Interviewer: The target is a STAS/SEC14 domain-containing protein from Robiginitomaculum sp., possibly just one domain of it: MISFTTTRDNKVLGFRVSEKLSAKDYEEVLTPAIEAQIKAQGKARILIEWDNSFKGWEPKAMLDDMRLGFSHWNDFDKVALVGAPKWLDIFFKLFDSLSKGEVKAFADGEYDAAMTWAGS

The starting nanobody, numbered sequentially along the chain, is: QVQLQESGGGLVQAGGSLRLSCAASGTIFKILIMGWYRQAPGKERELVAGINILGSTDYADSVKSRFTISRDNAKNTVYLQMNSLKPEDTAVYYCAAKFPGLLSPPYWGQGTQVTVSS

The two are predicted to dock like this:
């Protein structure tokens, strides 16, 4: 499931991810919000809170992830990850080496630092 | 890093068929999402078809029922069977690959030209 979170900085789009991510999560929540922010401000700034229940992607959600990534790969400015599972670490390194934006991981309990960094 | 090599493009008359192939190399991991994009002159690159490692597919409306995407997971290879080709299908076709998540980079092939004559 992907849901919106309230952020203190209107430049930063907040999400919480939990359990398995569905095609509906992408099509109704994640993709429209990211595209609207890119349209409004040129690039996306995102904070993602990872719930302990997170289990990955449903098969159809992978296809929506492909659409989003290929459409907007160069449109991310800052991506803050709060409490992300360690098995995603390889993707953090790949993003940093190949993207024009920045990705930074924060531990559980470091939300305020993550929000300050994403807004800065 | 992942490298993608397309083959199978060319010139074909309207109503004809072509089969594109794309092999991924440079990784020990199975690529979870593979697909095809195309770009016609003066137009933006658009999704043609995508397929995940479990065989779920997605197609652009303009190619549904005429094109079929498939994959060989053992070879990290994706195929596009293109039937009933139309002049509007003329484009450079790009192989595409990604692992899921905003954190994973997309990979592109070099492209293969498909030209459909009337």

Designer: Every structure and binding outcome here comes from prediction, and nothing is measured.

Interviewer: The first trial changes the binder's proline 105 to serine and proline 106 to aspartate. What happens?

Designer: Predicted affinity is essentially unchanged, so the start remains the incumbent. Both CDR3 prolines lie against the target's Trp73, and Pro106 also meets Phe70. In a rearranged complex, Asp106 only grazes target Ser99, but Ser105 reaches Phe70, and the binder's Trp108 and Ile53 pick up Trp73 and Met62. Gains may offset losses.

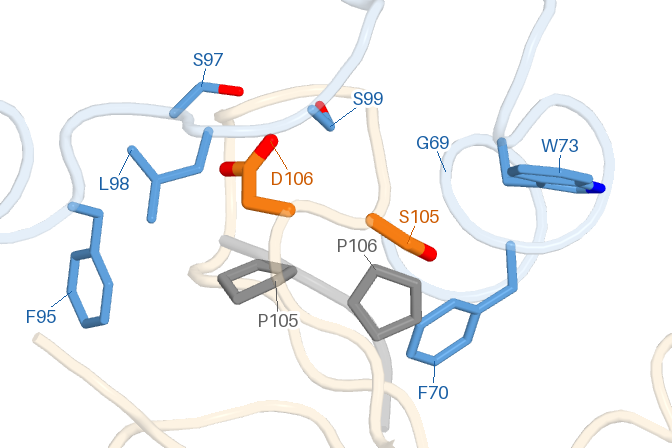
Proline 105 to serine and proline 106 to aspartate near Phe70, Trp73 and Ser99, with old side chains gray, new ones orange and target residues blue. Here and below, any dashes link polar atoms that lie close in one sampled model; the discussion ignores those that don't recur across predictions.

Interviewer: What about glycine 101 to histidine?

Designer: Computed binding goes down sharply. The backbone of this CDR3 glycine hydrogen-bonds to the target's Asp65, and with histidine no reliable complex emerges. A ring may not fit where the loop comes so close.

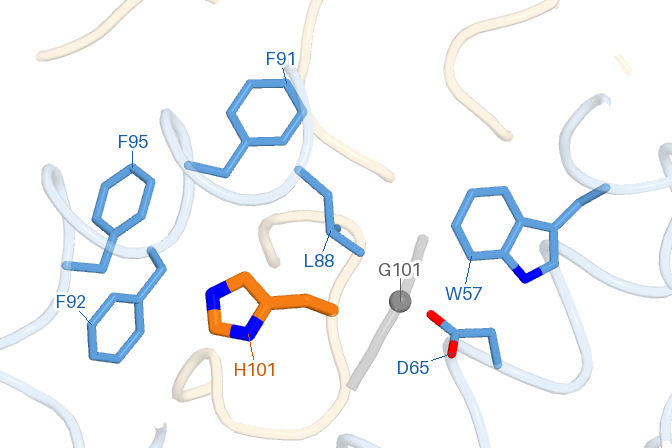
Glycine 101 to histidine, with target Trp57, Asp65 and Phe91.

Interviewer: And glycine 101 to arginine?

Designer: That is also a far poorer predicted binder. Arginine could in principle pair with target Asp65, yet the binder's placement becomes uncertain. I infer that the loop needs glycine's small size or backbone freedom.

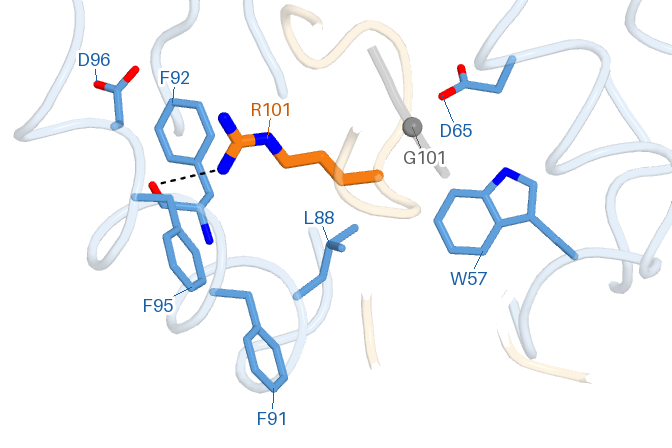
Glycine 101 to arginine, with target Trp57, Asp65 and Asp96.

Interviewer: How does aspartate 58 to asparagine fare?

Designer: Predicted affinity falls. Asp58, in CDR2, rests against the target's Leu63, and the variant has no dependable binding position. Asparagine keeps the shape but removes the charge, which may matter with target Arg67 nearby.

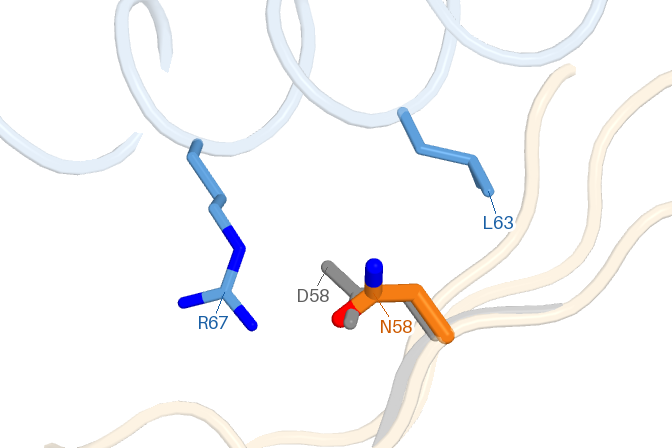
Aspartate 58 to asparagine, overlaid on the incumbent's pose, with target Leu63 and Arg67.

Interviewer: Suppose we change leucine 103 to arginine and proline 106 to arginine.

Designer: The pair is expected to reduce affinity greatly, and no convincing complex forms. In CDR3, Leu103 brushes the target's Val79, Leu81 and Val103, while Pro106 meets Phe70 and Trp73. Charges probably suit these nonpolar surroundings badly, though I can't divide the blame.

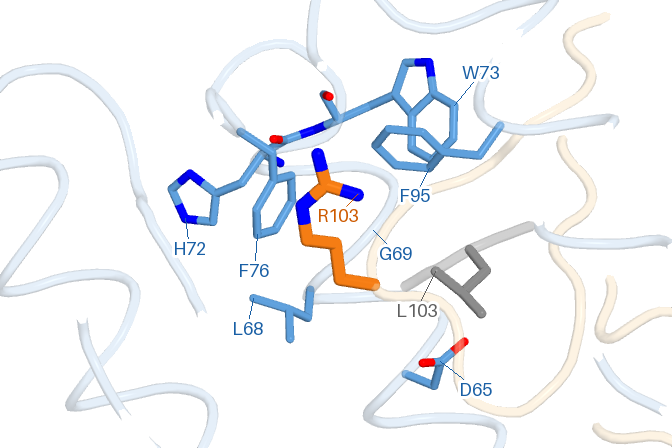
Leucine 103 to arginine, overlaid on the incumbent's pose, with target Leu68, Trp73 and Phe76.

Interviewer: What comes of glycine 50 to lysine with glycine 101 to isoleucine?

Designer: Computed binding drops steeply, leaving the arrangement unresolved. Gly50, in CDR2, lightly contacts the target's Leu63 and Met66, and Gly101 supplies the bond to Asp65. Added bulk could crowd either site.

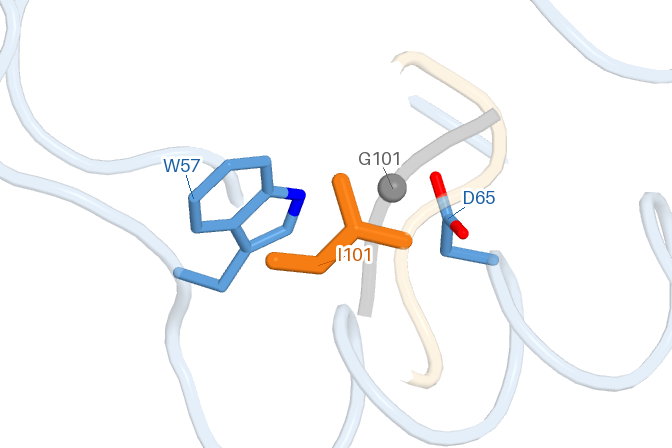
Glycine 101 to isoleucine, with target Trp57 and Asp65.

Interviewer: And proline 106 to methionine?

Designer: This is a better predicted binder, and it becomes the incumbent. Met106 keeps proline's partners, the target's Phe70 and Trp73, but the binder settles differently. Its Ile33 now meets Phe70, and its framework Tyr37 contacts Trp73 and hydrogen-bonds to the Phe70 backbone. A flexible, nonpolar side chain plausibly adapts better to these rings.

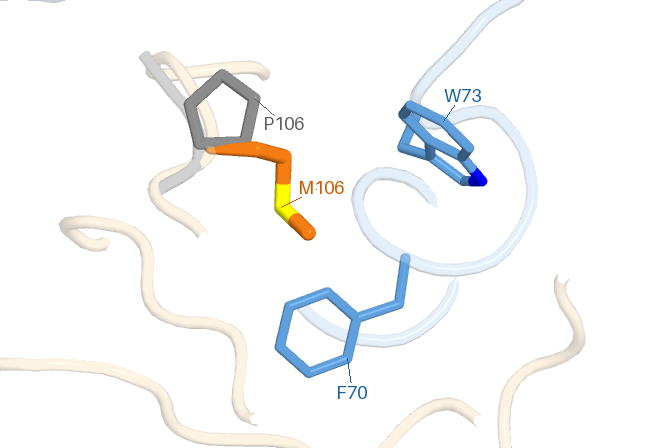
Proline 106 to methionine, with the old binder overlaid on the new pose, beside target Phe70 and Trp73.

Interviewer: With Met106 in place, what about leucine 54 to phenylalanine and glycine 101 to tyrosine?

Designer: Predicted affinity falls a long way, with no trustworthy complex. In this incumbent, CDR2's Leu54 sits against the target's Pro59 and Met62, while Gly101 only skims Trp57 and Asp65. The earlier trials make me suspect the tyrosine, but neither mutation is isolated.

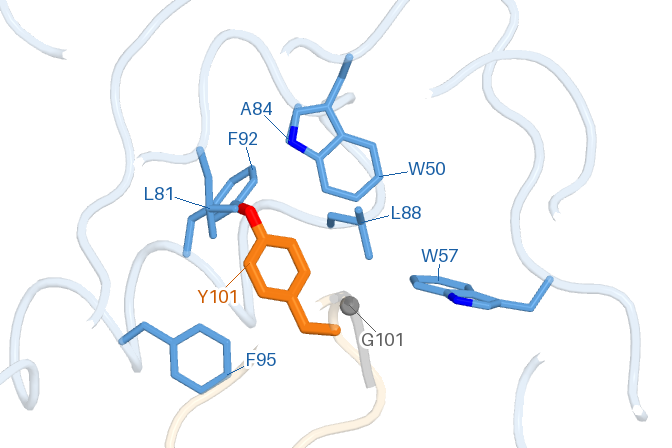
Glycine 101 to tyrosine, with target Trp50, Trp57 and Phe92.

Interviewer: What does serine 56 to proline do?

Designer: It is expected to reduce affinity severely. Ser56 has just a faint contact with the target's Met66, too little to explain why the predicted complex becomes unreliable. Proline's constrained backbone may distort CDR2.

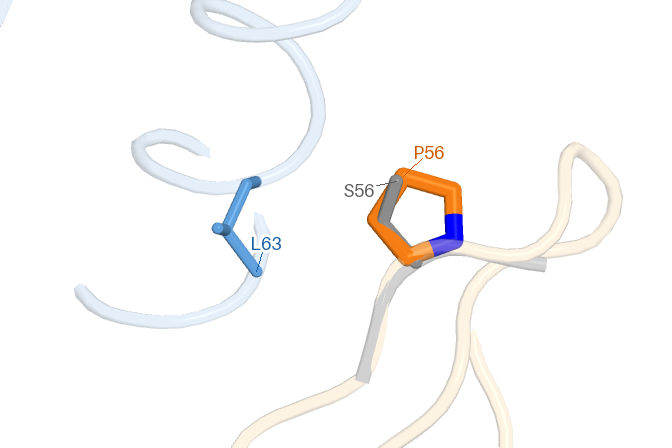
Serine 56 to proline, overlaid on the incumbent's pose, with target Leu63.

Interviewer: How about asparagine 52 to arginine?

Designer: Computed binding goes down heavily, and the binder finds no definite position. Asn52, in CDR2, lies at the edge of the target's helical Met62, Leu63 and Met66. A long, charged side chain may be hard to accommodate over that greasy patch.

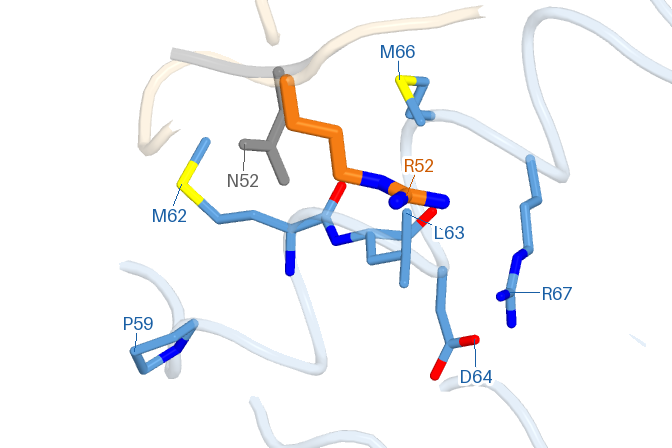
Asparagine 52 to arginine, overlaid on the incumbent's pose, with target Met62, Leu63 and Met66.

Interviewer: Take glycine 35 to proline together with tyrosine 107 to phenylalanine.

Designer: The result is a much poorer predicted binder, without a credible docking. Gly35, at the end of CDR1, grazes the target's Phe70, and CDR3's Tyr107 leans on Leu98. Phenylalanine retains the ring, so proline disturbing the nanobody's fold seems likelier, though the trial can't separate them.

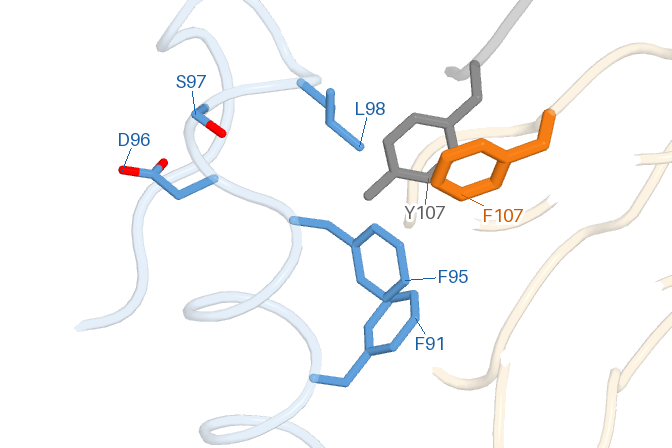
Tyrosine 107 to phenylalanine, with target Phe91, Phe95 and Leu98.

Interviewer: And glycine 50 to glutamate with glycine 101 to phenylalanine?

Designer: Predicted affinity plunges, and the placement is again uncertain. Gly50 lies just within reach of the target's Met66 and Phe70, and Gly101 of Trp57 and Asp65. Both charges have now fared badly at 50, but always alongside a Gly101 mutation, which could account for the loss.

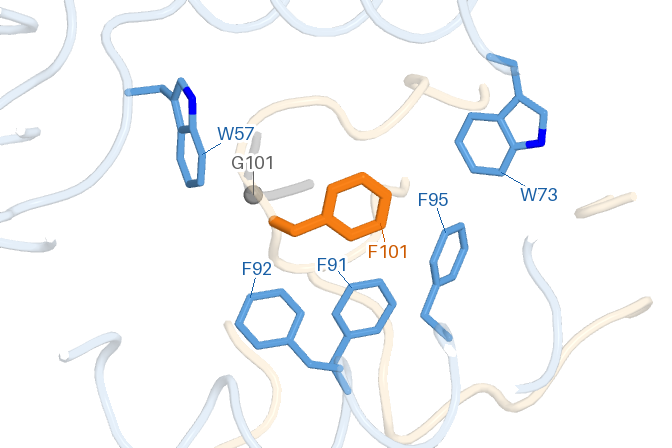
Glycine 101 to phenylalanine, with target Trp57, Phe91 and Phe92.

Interviewer: What happens with isoleucine 28 to phenylalanine and isoleucine 53 to phenylalanine?

Designer: Computed binding goes down. Ile28, in CDR1, has no stable partner, whereas Phe28 reaches the target's Phe91 and Leu94. In CDR2, Phe53 contacts target Met62 just as isoleucine does. The contacts don't explain the decline.

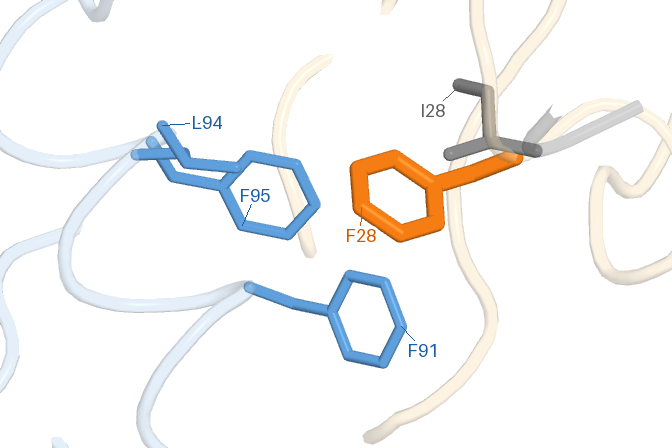
Isoleucine 28 to phenylalanine, with target Phe91, Leu94 and Phe95.

Interviewer: And isoleucine 28 to phenylalanine with proline 105 to alanine?

Designer: This pair is expected to enhance affinity greatly, and both mutations join Met106 in the new incumbent. Pro105 rests on the target's Val103, whereas Ala105 forms a backbone-to-backbone hydrogen bond with Phe91. Phe28 has no lasting contact, but as the binder repositions, its Phe29 gains target Ile90 and Leu94, and its Leu32 gains Phe91. The contacts that Ile33 and Tyr37 acquired with Met106 disappear. Removing proline frees a backbone NH and may let CDR3 settle, but neither mutation can take sole credit.

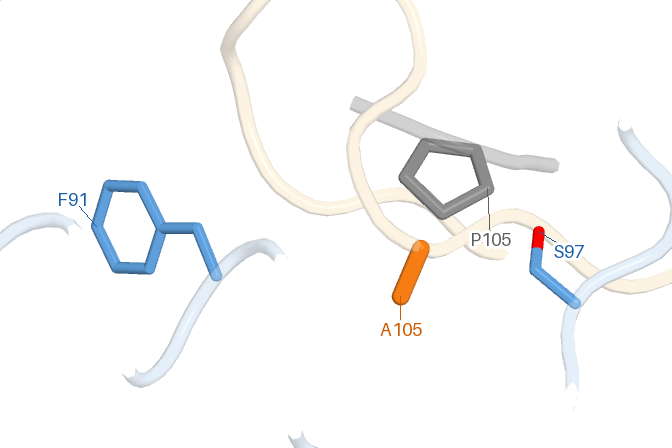
Proline 105 to alanine, with the old binder overlaid on the new pose, beside target Phe91 and Ser97.

Interviewer: From there, what about leucine 103 to serine?

Designer: Predicted affinity falls sharply. The binder's Leu103 now nestles among the target's Phe76, Val79, Gly101 and Val103, and serine keeps only a trace of the Val103 contact. The binder moves, gaining contacts at target Phe70 but losing CDR1's hold on Ile90 and Phe91. This site appears to need nonpolar bulk, consistent with the earlier arginine variant.

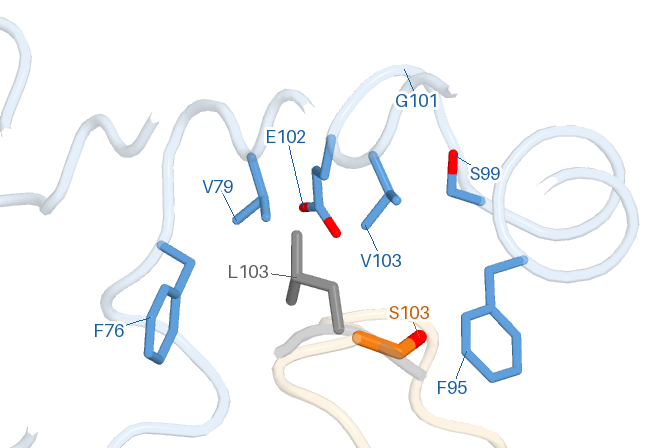
Leucine 103 to serine, with target Phe76, Val79 and Val103.

Interviewer: How do glycine 26 to isoleucine and leucine 54 to alanine fare?

Designer: They make a far poorer predicted binder with no well-defined complex. Gly26, in CDR1, has no regular target contact, while Leu54 covers the target's Pro59. Alanine may be too short for that, or isoleucine may strain CDR1.

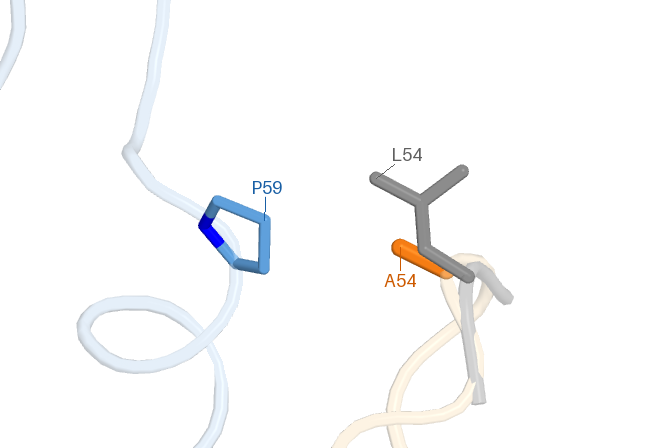
Leucine 54 to alanine, overlaid on the incumbent's pose, with target Pro59.

Interviewer: And glycine 26 to histidine?

Designer: It is expected to reduce affinity. Neither residue engages the target steadily. The binder's Ile53 gains target Met62, but its Phe29 and Leu32 let go of Ile90, Leu94 and Phe91. Glycine may therefore help indirectly, by shaping CDR1.

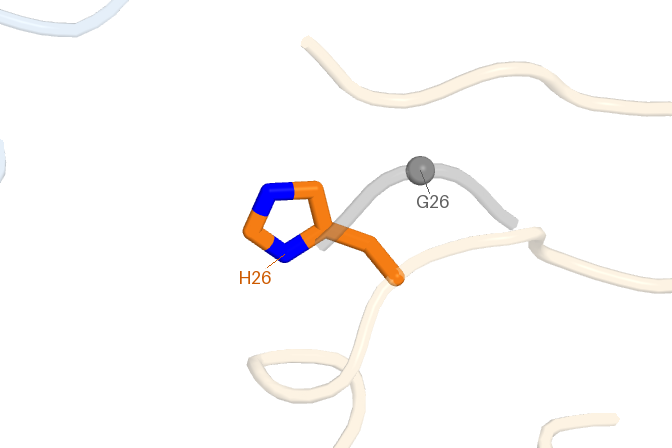
Glycine 26 to histidine, with the old binder overlaid on the new pose and no target residue near enough to draw.

Interviewer: What about tyrosine 59 to glutamine with glycine 101 to serine?

Designer: Computed binding goes down steeply, and no reliable arrangement emerges. CDR2's Tyr59 only brushes the target's Arg67, while Gly101 again bonds to Asp65 through its backbone. Even serine may be too much there, although the glutamine could contribute.

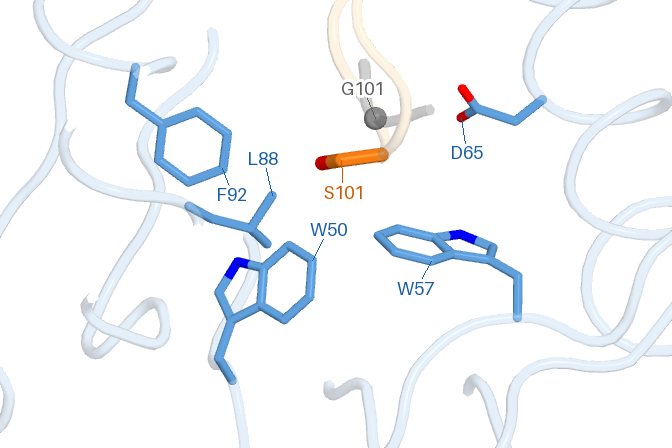
Glycine 101 to serine, with target Trp57, Asp65 and Phe92.

Interviewer: Which design is best overall?

Designer: The one carrying isoleucine 28 to phenylalanine, proline 105 to alanine and proline 106 to methionine. It is a far better predicted binder than the start, with a confidently modelled interface: QVQLQESGGGLVQAGGSLRLSCAASGTFFKILIMGWYRQAPGKERELVAGINILGSTDYADSVKSRFTISRDNAKNTVYLQMNSLKPEDTAVYYCAAKFPGLLSAMYWGQGTQVTVSS

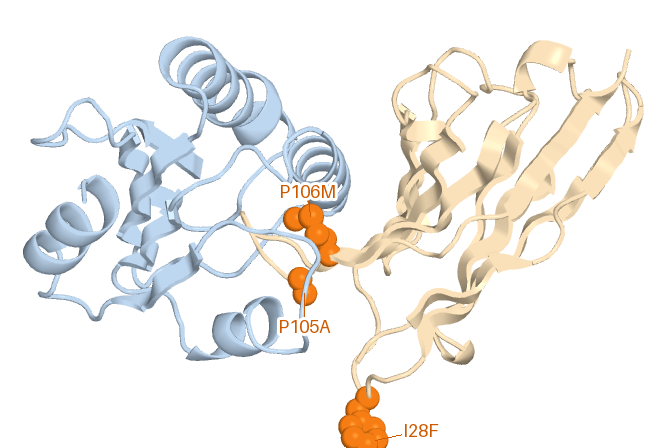
The whole final complex, with the target pale blue, the binder pale orange and the side chains that differ from the start as orange spheres.

Interviewer: What does this target want from a binder?

Designer: The predictions favor broad nonpolar contact, led by CDR3. The binder's Leu102 and Leu103 reach the target's Phe76 and Val79, and Met106 joins Tyr37 and Trp108 around target Phe70. The binder's Phe29, Leu32 and Phe99 cover the target's Ile90, Phe91 and Leu94 patch, while its Ile33 and Leu54 meet Met62, Met66 and Pro59.

They also favor a few polar anchors: salt bridges from binder Lys98 to target Asp65 and from binder Asp58 to target Arg67, plus backbone hydrogen bonds from binder Gly101, Ala105 and Met106.

On the binder, that suggests keeping glycine at 101 and 26, an acid at 58, nonpolar bulk at 103, methionine at 106, and Ala105 together with Phe28. The predictions argue against arginine at 52, proline at 56, and a small polar residue at 103. Above all, every variant that replaces Gly101 is predicted to bind far more weakly.